# A nanobody against a bacterial HicA family toxin

The target is a bacterial HicA family protein, the toxin component of a toxin-antitoxin system. The binder is a nanobody of 122 residues. No experiment stands behind the structures or binding outcomes described here; all are predictions.

Target sequence: MIAGPMLSAKETIKILNRLGFAEIRQKGSHKQFKHADGRQTTVPAHPGRDISPIILRQIAKDIGMTFQDFINKRLKAV

Starting design: QVQLQESGGGLVQAGGSLRLSCAASGTLVSKNTMGWYRQAPGKERELVAGITSGGSTTYADSVKGRFTISRDNAKNTVYLQMNSLKPEDTAVYYCAVIRYRGPSRSNYDVYWGQGTQVTVSS

A model of the two together, with the target as the first chain:
């Protein structure tokens, strides 16, 4: 069982954007994001559905971050 | 303080060319990953091109073969050469620096420029 918060697709994309990842294409409900250094990941962007901790951990792994560091980036509001 | 100043945007007819410049201060383009991003009205910001400190480049599929990222380390400036422009390339283009604070690839800040408008008329 994987513990951790769930995030909306919007929140997850906001974190990725802050980290320098930006969308390069969408295939159905999945958006592909890429960084200027070549790293990439995919976000399932279903309106009204949160992204599970399992998927968020895979996103963090894809971009070379710990899950905790990734989640902490959601709090960079100021 | 890291600052980025883009220039070179403007209005151009389809098929034309533009070169964007991004002058950096407060950090060295040679030691960081630099990127060009763009955002059209009502759309999310997207990656256009990136160049690592080692010189490796990446491009969005939609611009491959038409756009070239380069840098001039002596001028601390990054360029985006945009050829064969299409109306779909119309957007505000942003320069970004990924400034690493240590050896970890997850320990960095991203700094953005103010953006420069590129408008491609048919």
């Amino acid at each position: 069982m994987i513990a951790g918060p769930m995030l909306s697709a919007k929140e997850t994309i906001k974190i990725l954007n802050r980290l320098g990842f930006a969308e390069i294409r969408q295939k159905g409900s999945h958006k592909q994001f890429k960084h200027a250094d070549g790293r990439q990941t995919t976000v399932p962007a279903h309106p009204g559905r949160d992204i599970s901790p399992i998927i968020l951990r895979q996103i963090a792994k894809d971009i070379g971050m710990t899950f905790q560091d990734f989640i902490n980036k959601r709090l960079k509001a100021v | 303080q890291v600052q980025l100043q883009e220039s070179g945007g403007g209005l151009v007819q389809a098929g034309g060319s533009l070169r964007l410049s991004c002058a950096a201060s407060g950090t060295l383009v040679s030691k960081n990953t630099m990127g060009w991003y763009r955002q059209a009205p009502g759309k999310e910001r997207e990656l256009v091109a990136g160049i690592t400190s080692g010189g490796s480049t990446t491009y969005a599929d939609s611009v491959k073969g038409r756009f070239t990222i380069s840098r001039d380390n002596a001028k601390n400036t990054v360029y985006l050469q945009m050829n064969s422009l299409k109306p779909e390339d119309t957007a505000v283009y942003y320069c970004a620096v990924i400034r690493y604070r240590g050896p970890s690839r997850s320990n960095y800040d991203v700094y953005w420029g103010q953006g420069t408008q590129v408008t491609v008329s048919s």

Residues are numbered sequentially along each chain, without an antibody numbering scheme.

The starting design meets the target with its framework and all three CDR loops. In the framework, Tyr37 hydrogen-bonds to the backbone of target Gly20, Leu47 rests against target Ile24, Lys34 and Ala36, and Asp61 forms a salt bridge with target Arg25. Binder Thr33, Thr52, Thr58, Ile98 and Tyr100 surround the target stretch from Lys34 to Asp37, while the later part of CDR3 reaches target Leu19, Arg39 and Met65.

Each design is made from the incumbent, the best design so far, and compared with it.

## 1. S106V and Y108N

In CDR3, Ser106 lies against target Met65, while Tyr108 contacts target Leu19 and hydrogen-bonds to its backbone and to target Arg39. Introduced into the binder, these mutations compromise predicted affinity.

No reliable pose emerges. Losing the aromatic surface against Leu19 may matter here, but the two effects cannot be separated.

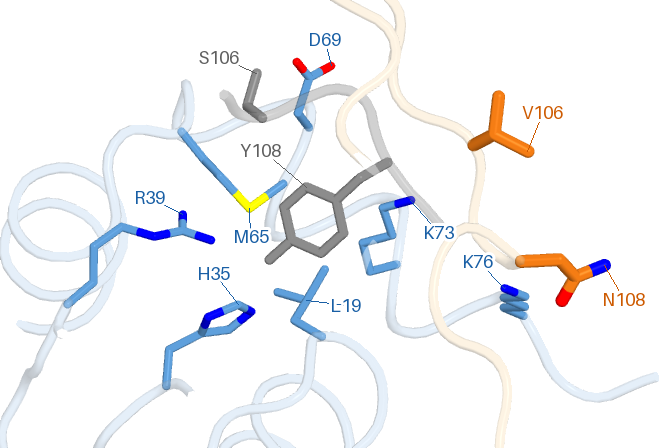
Y108N and S106V on the earlier pose near target Leu19, Arg39 and Met65, with old side chains gray, new ones orange and target residues blue. Here and below, any dashes link polar atoms that lie close in one sampled model; the text follows the consensus of the predictions, so the two can differ.

## 2. P103S and S106V

Consider P103S, at a CDR3 position with no lasting target contact, together with S106V beside target Met65. Relative to the incumbent, predicted affinity is essentially neither raised nor lowered.

Val106 reaches target Gly64 as well as Met65, and binder Arg105 gains a salt bridge with target Asp37. These contacts bring no clear benefit, and the starting design stays.

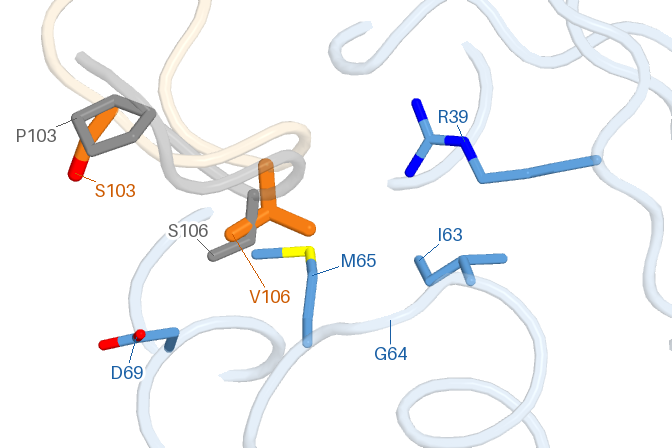
S106V and P103S, with target Arg39, Gly64 and Met65.

## 3. Y100F and P103S

Tyr100 in CDR3 hydrogen-bonds to target Asp37; Pro103 holds no contact. Carrying both mutations, the binder is predicted to be weaker than the incumbent.

Its placement becomes uncertain. Since P103S is tolerated in design 2, the likelier cause is the loss of the tyrosine hydroxyl, a good donor for a carboxylate.

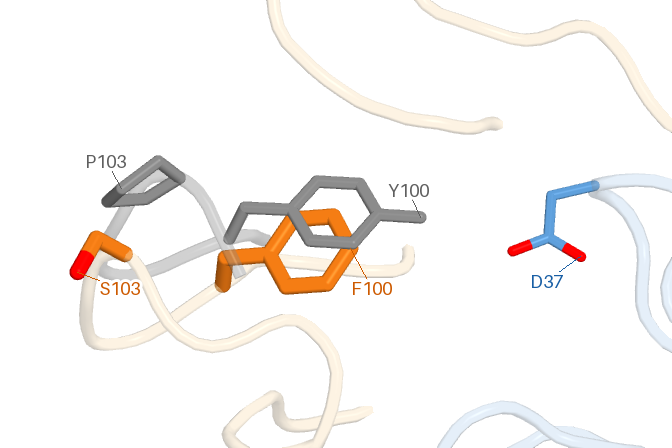
Y100F and P103S, with target Asp37.

## 4. T52Y, I98T and Y108N

Thr52 in CDR2 rests on target Asp37, Ile98 in CDR3 on target His35, and Tyr108 bridges target Leu19 and Arg39. The combination is predicted to be unfavorable for binding.

No dependable pose results. A ring at 52 could crowd the target loop, and the other mutations remove nonpolar surface, so blame cannot be assigned.

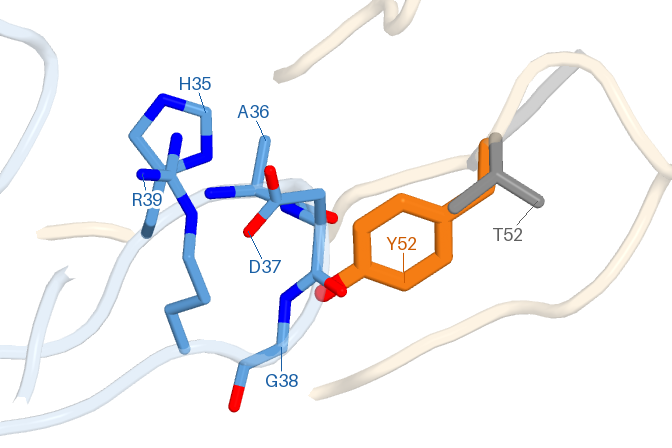
T52Y on the earlier pose, beside target Ala36, Asp37 and Gly38.

## 5. R105S and Y108G

Arg105 in CDR3 only grazes target Arg39 and Gly64, whereas Tyr108 bonds to target Leu19 and Arg39. Together these mutations give a predicted affinity that is compromised.

The complex is poorly defined. Glycine offers no side chain for hydrogen bonding and may loosen the loop, making it the likelier cause.

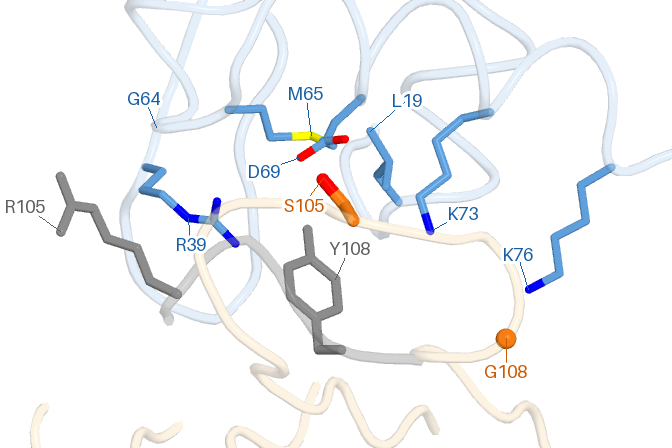
Y108G and R105S on the earlier pose, near target Leu19, Arg39 and Gly64.

## 6. L28I, R99Q and S106V

Consider mutations at Leu28 in CDR1 and Arg99 in CDR3, neither in steady contact with the target, and at Ser106 beside target Met65. Predicted affinity is raised, and all three are carried forward.

Val106 lies against Met65, a suitable nonpolar partner, and binder Tyr108 gains a hydrogen bond to target His35. Ile28 and Gln99 make no lasting contacts. Because S106V brings no gain in design 2, they may help indirectly, through loop shape or reduced positive charge near a basic target.

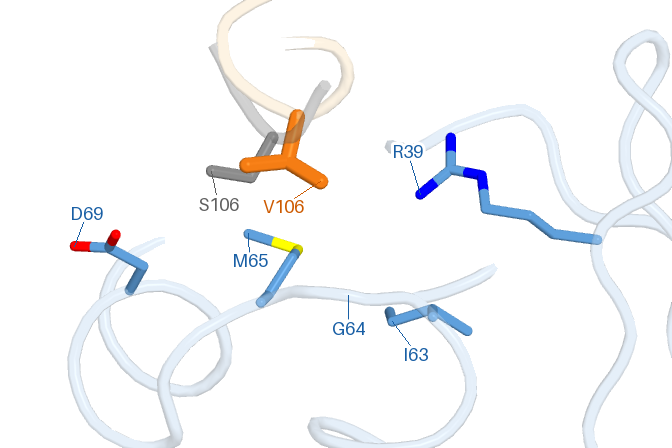
S106V, with target Arg39, Gly64 and Met65.

## 7. G50Y, I51M and V106H

Gly50 and Ile51 in CDR2 brush target Ala36, and Val106 contacts target Met65. With these mutations, the binder is expected to be much weaker than the incumbent.

No convincing pose is found. Tyrosine may not fit where glycine lets Ala36 approach, though either other mutation could contribute.

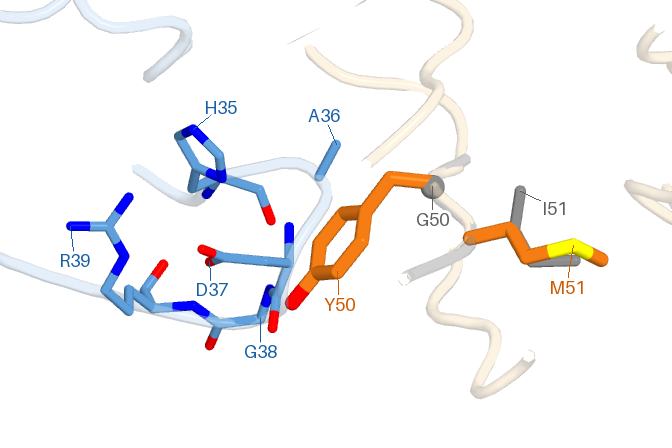
G50Y and I51M on the earlier pose, near target His35, Ala36 and Asp37.

## 8. P103S and N107D

Neither Pro103 nor Asn107, both in CDR3, holds a steady target contact. The pair is predicted to be favorable for binding, and both enter the incumbent.

The new residues also make no lasting contacts, so the interface does not explain the gain. Loop flexibility or added negative charge might.

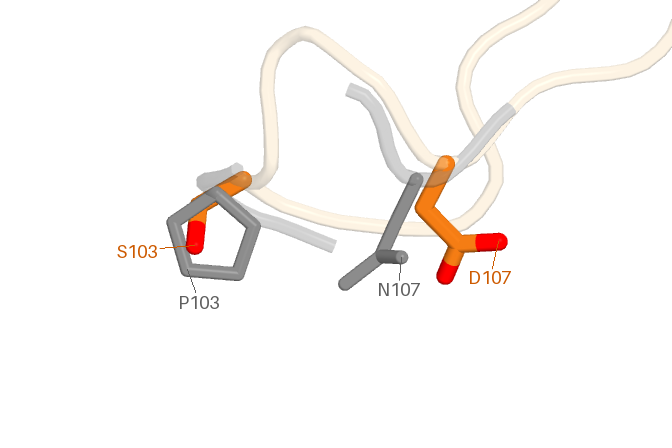
P103S and N107D, with no target residue close enough to draw.

## 9. G35S and Y100G

In the incumbent, Gly35 in CDR1 skims target Ala36, and Tyr100 only lightly meets target Asp37. Introduced together, the mutations severely compromise predicted affinity.

The binder adopts a different pose in which neither new residue keeps a target contact. The original residues may support the binding geometry more than their light contacts suggest.

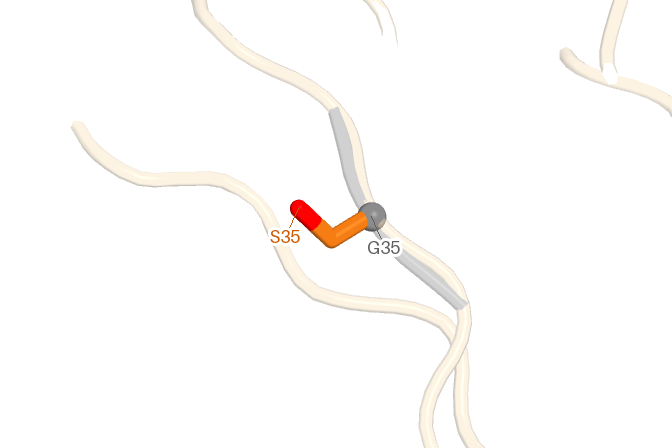
G35S, with the old binder laid onto the new pose and no target residue close enough to draw.

## 10. T52L and Y108R

Consider replacing Thr52, which rests on target Asp37, and Tyr108, now bonded to target Leu19, His35 and Arg39. Predicted affinity is sharply lowered.

No pose can be trusted. Arginine would bring positive charge close to Arg39, and leucine would press a larger, nonpolar group against Asp37; either could be costly.

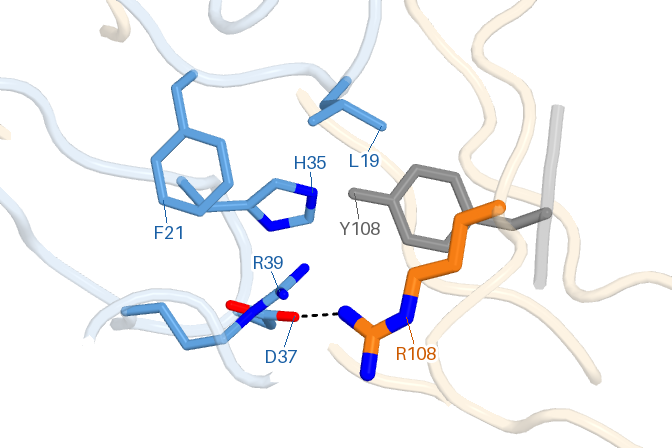
Y108R, with target Leu19, His35 and Arg39.

## 11. T58L and Y59I

In CDR2, Thr58 hydrogen-bonds to target Lys34 and contacts target Ala36 and Gly38, while Tyr59 grazes Lys34. Carrying these mutations, the binder is predicted to be far weaker.

Leu58 cannot make the side-chain hydrogen bond and only brushes its neighbors, and Ile59 loses contact. A new backbone hydrogen bond between binder Leu47 and target Glu23 apparently cannot compensate for the looser fit.

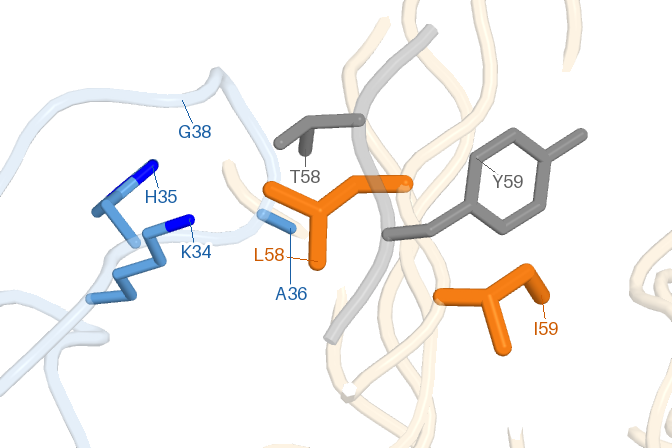
T58L and Y59I, with target Lys34, Ala36 and Gly38.

## 12. G50T, Y59F and Y100G

Binder Gly50, Tyr59 and Tyr100 lightly touch target Ala36, Lys34 and Asp37, respectively. The combination is predicted to be strongly unfavorable.

The pose shifts, and none of the new residues holds a contact. Binder Tyr37 loses its bond to target Gly20, Thr33 leaves target Asp37, and Leu47 leaves target Lys34. Added bulk at 50 or lost support at 100 may displace the whole face.

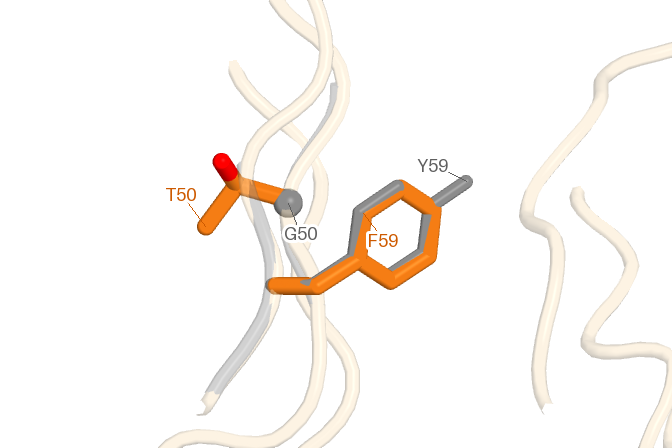
G50T and Y59F, with the old binder laid onto the new pose and no target residue close enough to draw.

## 13. G50L, T58D and V106W

Gly50 lies near target Ala36, Thr58 bonds to target Lys34, and Val106 covers target Gly64 and Met65. These mutations give a predicted affinity that is greatly compromised.

The binder has no well-defined placement. Aspartate could in principle pair with Lys34, but crowding at 50 or 106 may outweigh any such benefit.

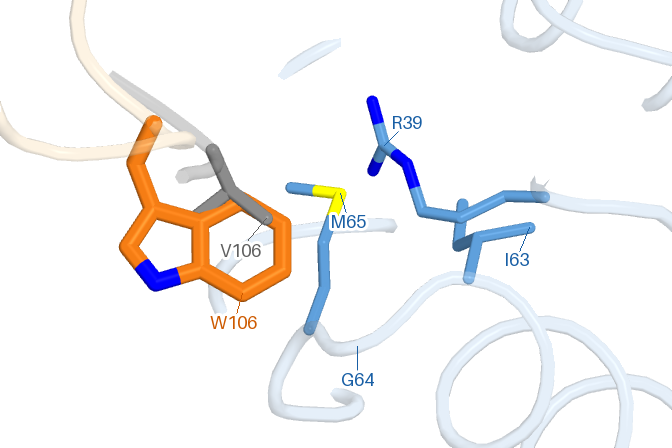
V106W, with target Arg39, Gly64 and Met65.

## 14. D107N and Y108N

Consider restoring asparagine at 107, where aspartate has no steady contact, and replacing Tyr108, bonded to target Leu19, His35 and Arg39. Predicted affinity is raised, and this design becomes the incumbent.

Asn108 keeps hydrogen bonds to all three partners and adds one from its backbone to target Lys73. Asn107 contacts target Met65 and also bonds to Lys73. Binder Tyr100 bonds to target Asp37 again, and the Val106 backbone to target Arg39, although Thr58 trades its Lys34 bond for packing and leaves target Ala36.

The compact amide may let CDR3 settle closer. Any such benefit depends on context: design 1 also has Val106, Asn107 and Asn108, yet fares poorly without L28I, R99Q and P103S.

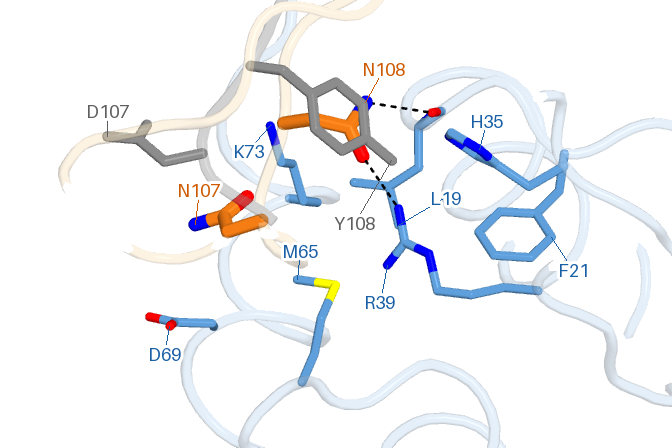
Y108N and D107N, with target Leu19, His35, Arg39, Met65 and Lys73.

## 15. G50D and T52I

Binder Gly50 skims target Ala36, and Thr52 rests on target Asp37. With both mutations, the binder is expected to be much weaker.

No credible pose remains. Aspartate would add bulk and like charge near Asp37, while isoleucine removes a hydroxyl beside it.

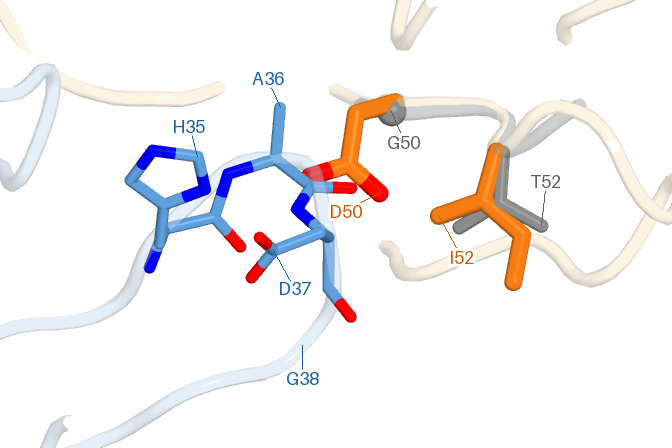
T52I and G50D on the earlier pose, beside target Ala36 and Asp37.

## 16. I51Y and R105H

Binder Ile51 scarcely meets target Ala36, and Arg105 has no steady contact. The pair is predicted to be highly unfavorable.

The pose is unresolved, and such sparse contacts do not explain why. Position 51 usually faces a nanobody's core, so tyrosine might distort CDR2.

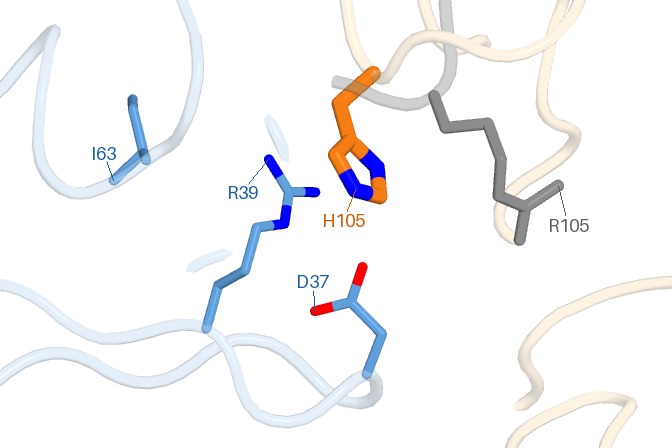
R105H, with target Asp37, Arg39 and Ile63.

## The resulting binder

Design 14 is the best overall, carrying L28I, R99Q, P103S, S106V and Y108N. It is predicted to bind far better than the starting design, with moderate confidence in the modelled interface.

Final sequence: QVQLQESGGGLVQAGGSLRLSCAASGTIVSKNTMGWYRQAPGKERELVAGITSGGSTTYADSVKGRFTISRDNAKNTVYLQMNSLKPEDTAVYYCAVIQYRGSSRVNNDVYWGQGTQVTVSS

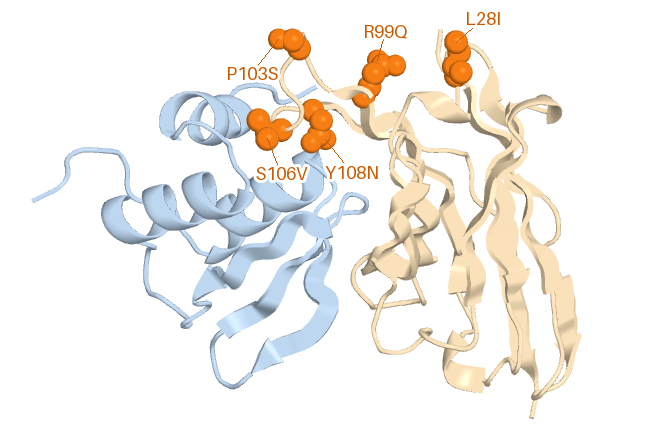
The final complex, with the target pale blue, the binder pale orange and side chains that differ from the start as orange spheres.

## What this target wants

The predictions favor small binder residues around target Lys34 to Asp37: glycine at 50 and threonine at 33, 52 and 58, with Ile98 against target His35 and a Tyr100 hydroxyl for target Asp37. The framework supplies Tyr37 for the target Gly20 backbone, nonpolar Leu47 for packing, and acidic Asp61 for target Arg25.

In CDR3, they favor compact, nonpolar Val106 against target Met65 and Val110 against target Leu19. With Ile28, Gln99 and Ser103 present, asparagines at 107 and 108 form hydrogen bonds spanning target Leu19, His35, Arg39 and Lys73, and binder Asp109 pairs with Lys73.

The predictions disfavor any tested side chain at 50, larger residues at 51, 52 and 58, rings at 106, loss of Tyr100, and glycine or arginine at 108. These changes appear only in combinations, so each warning remains an inference.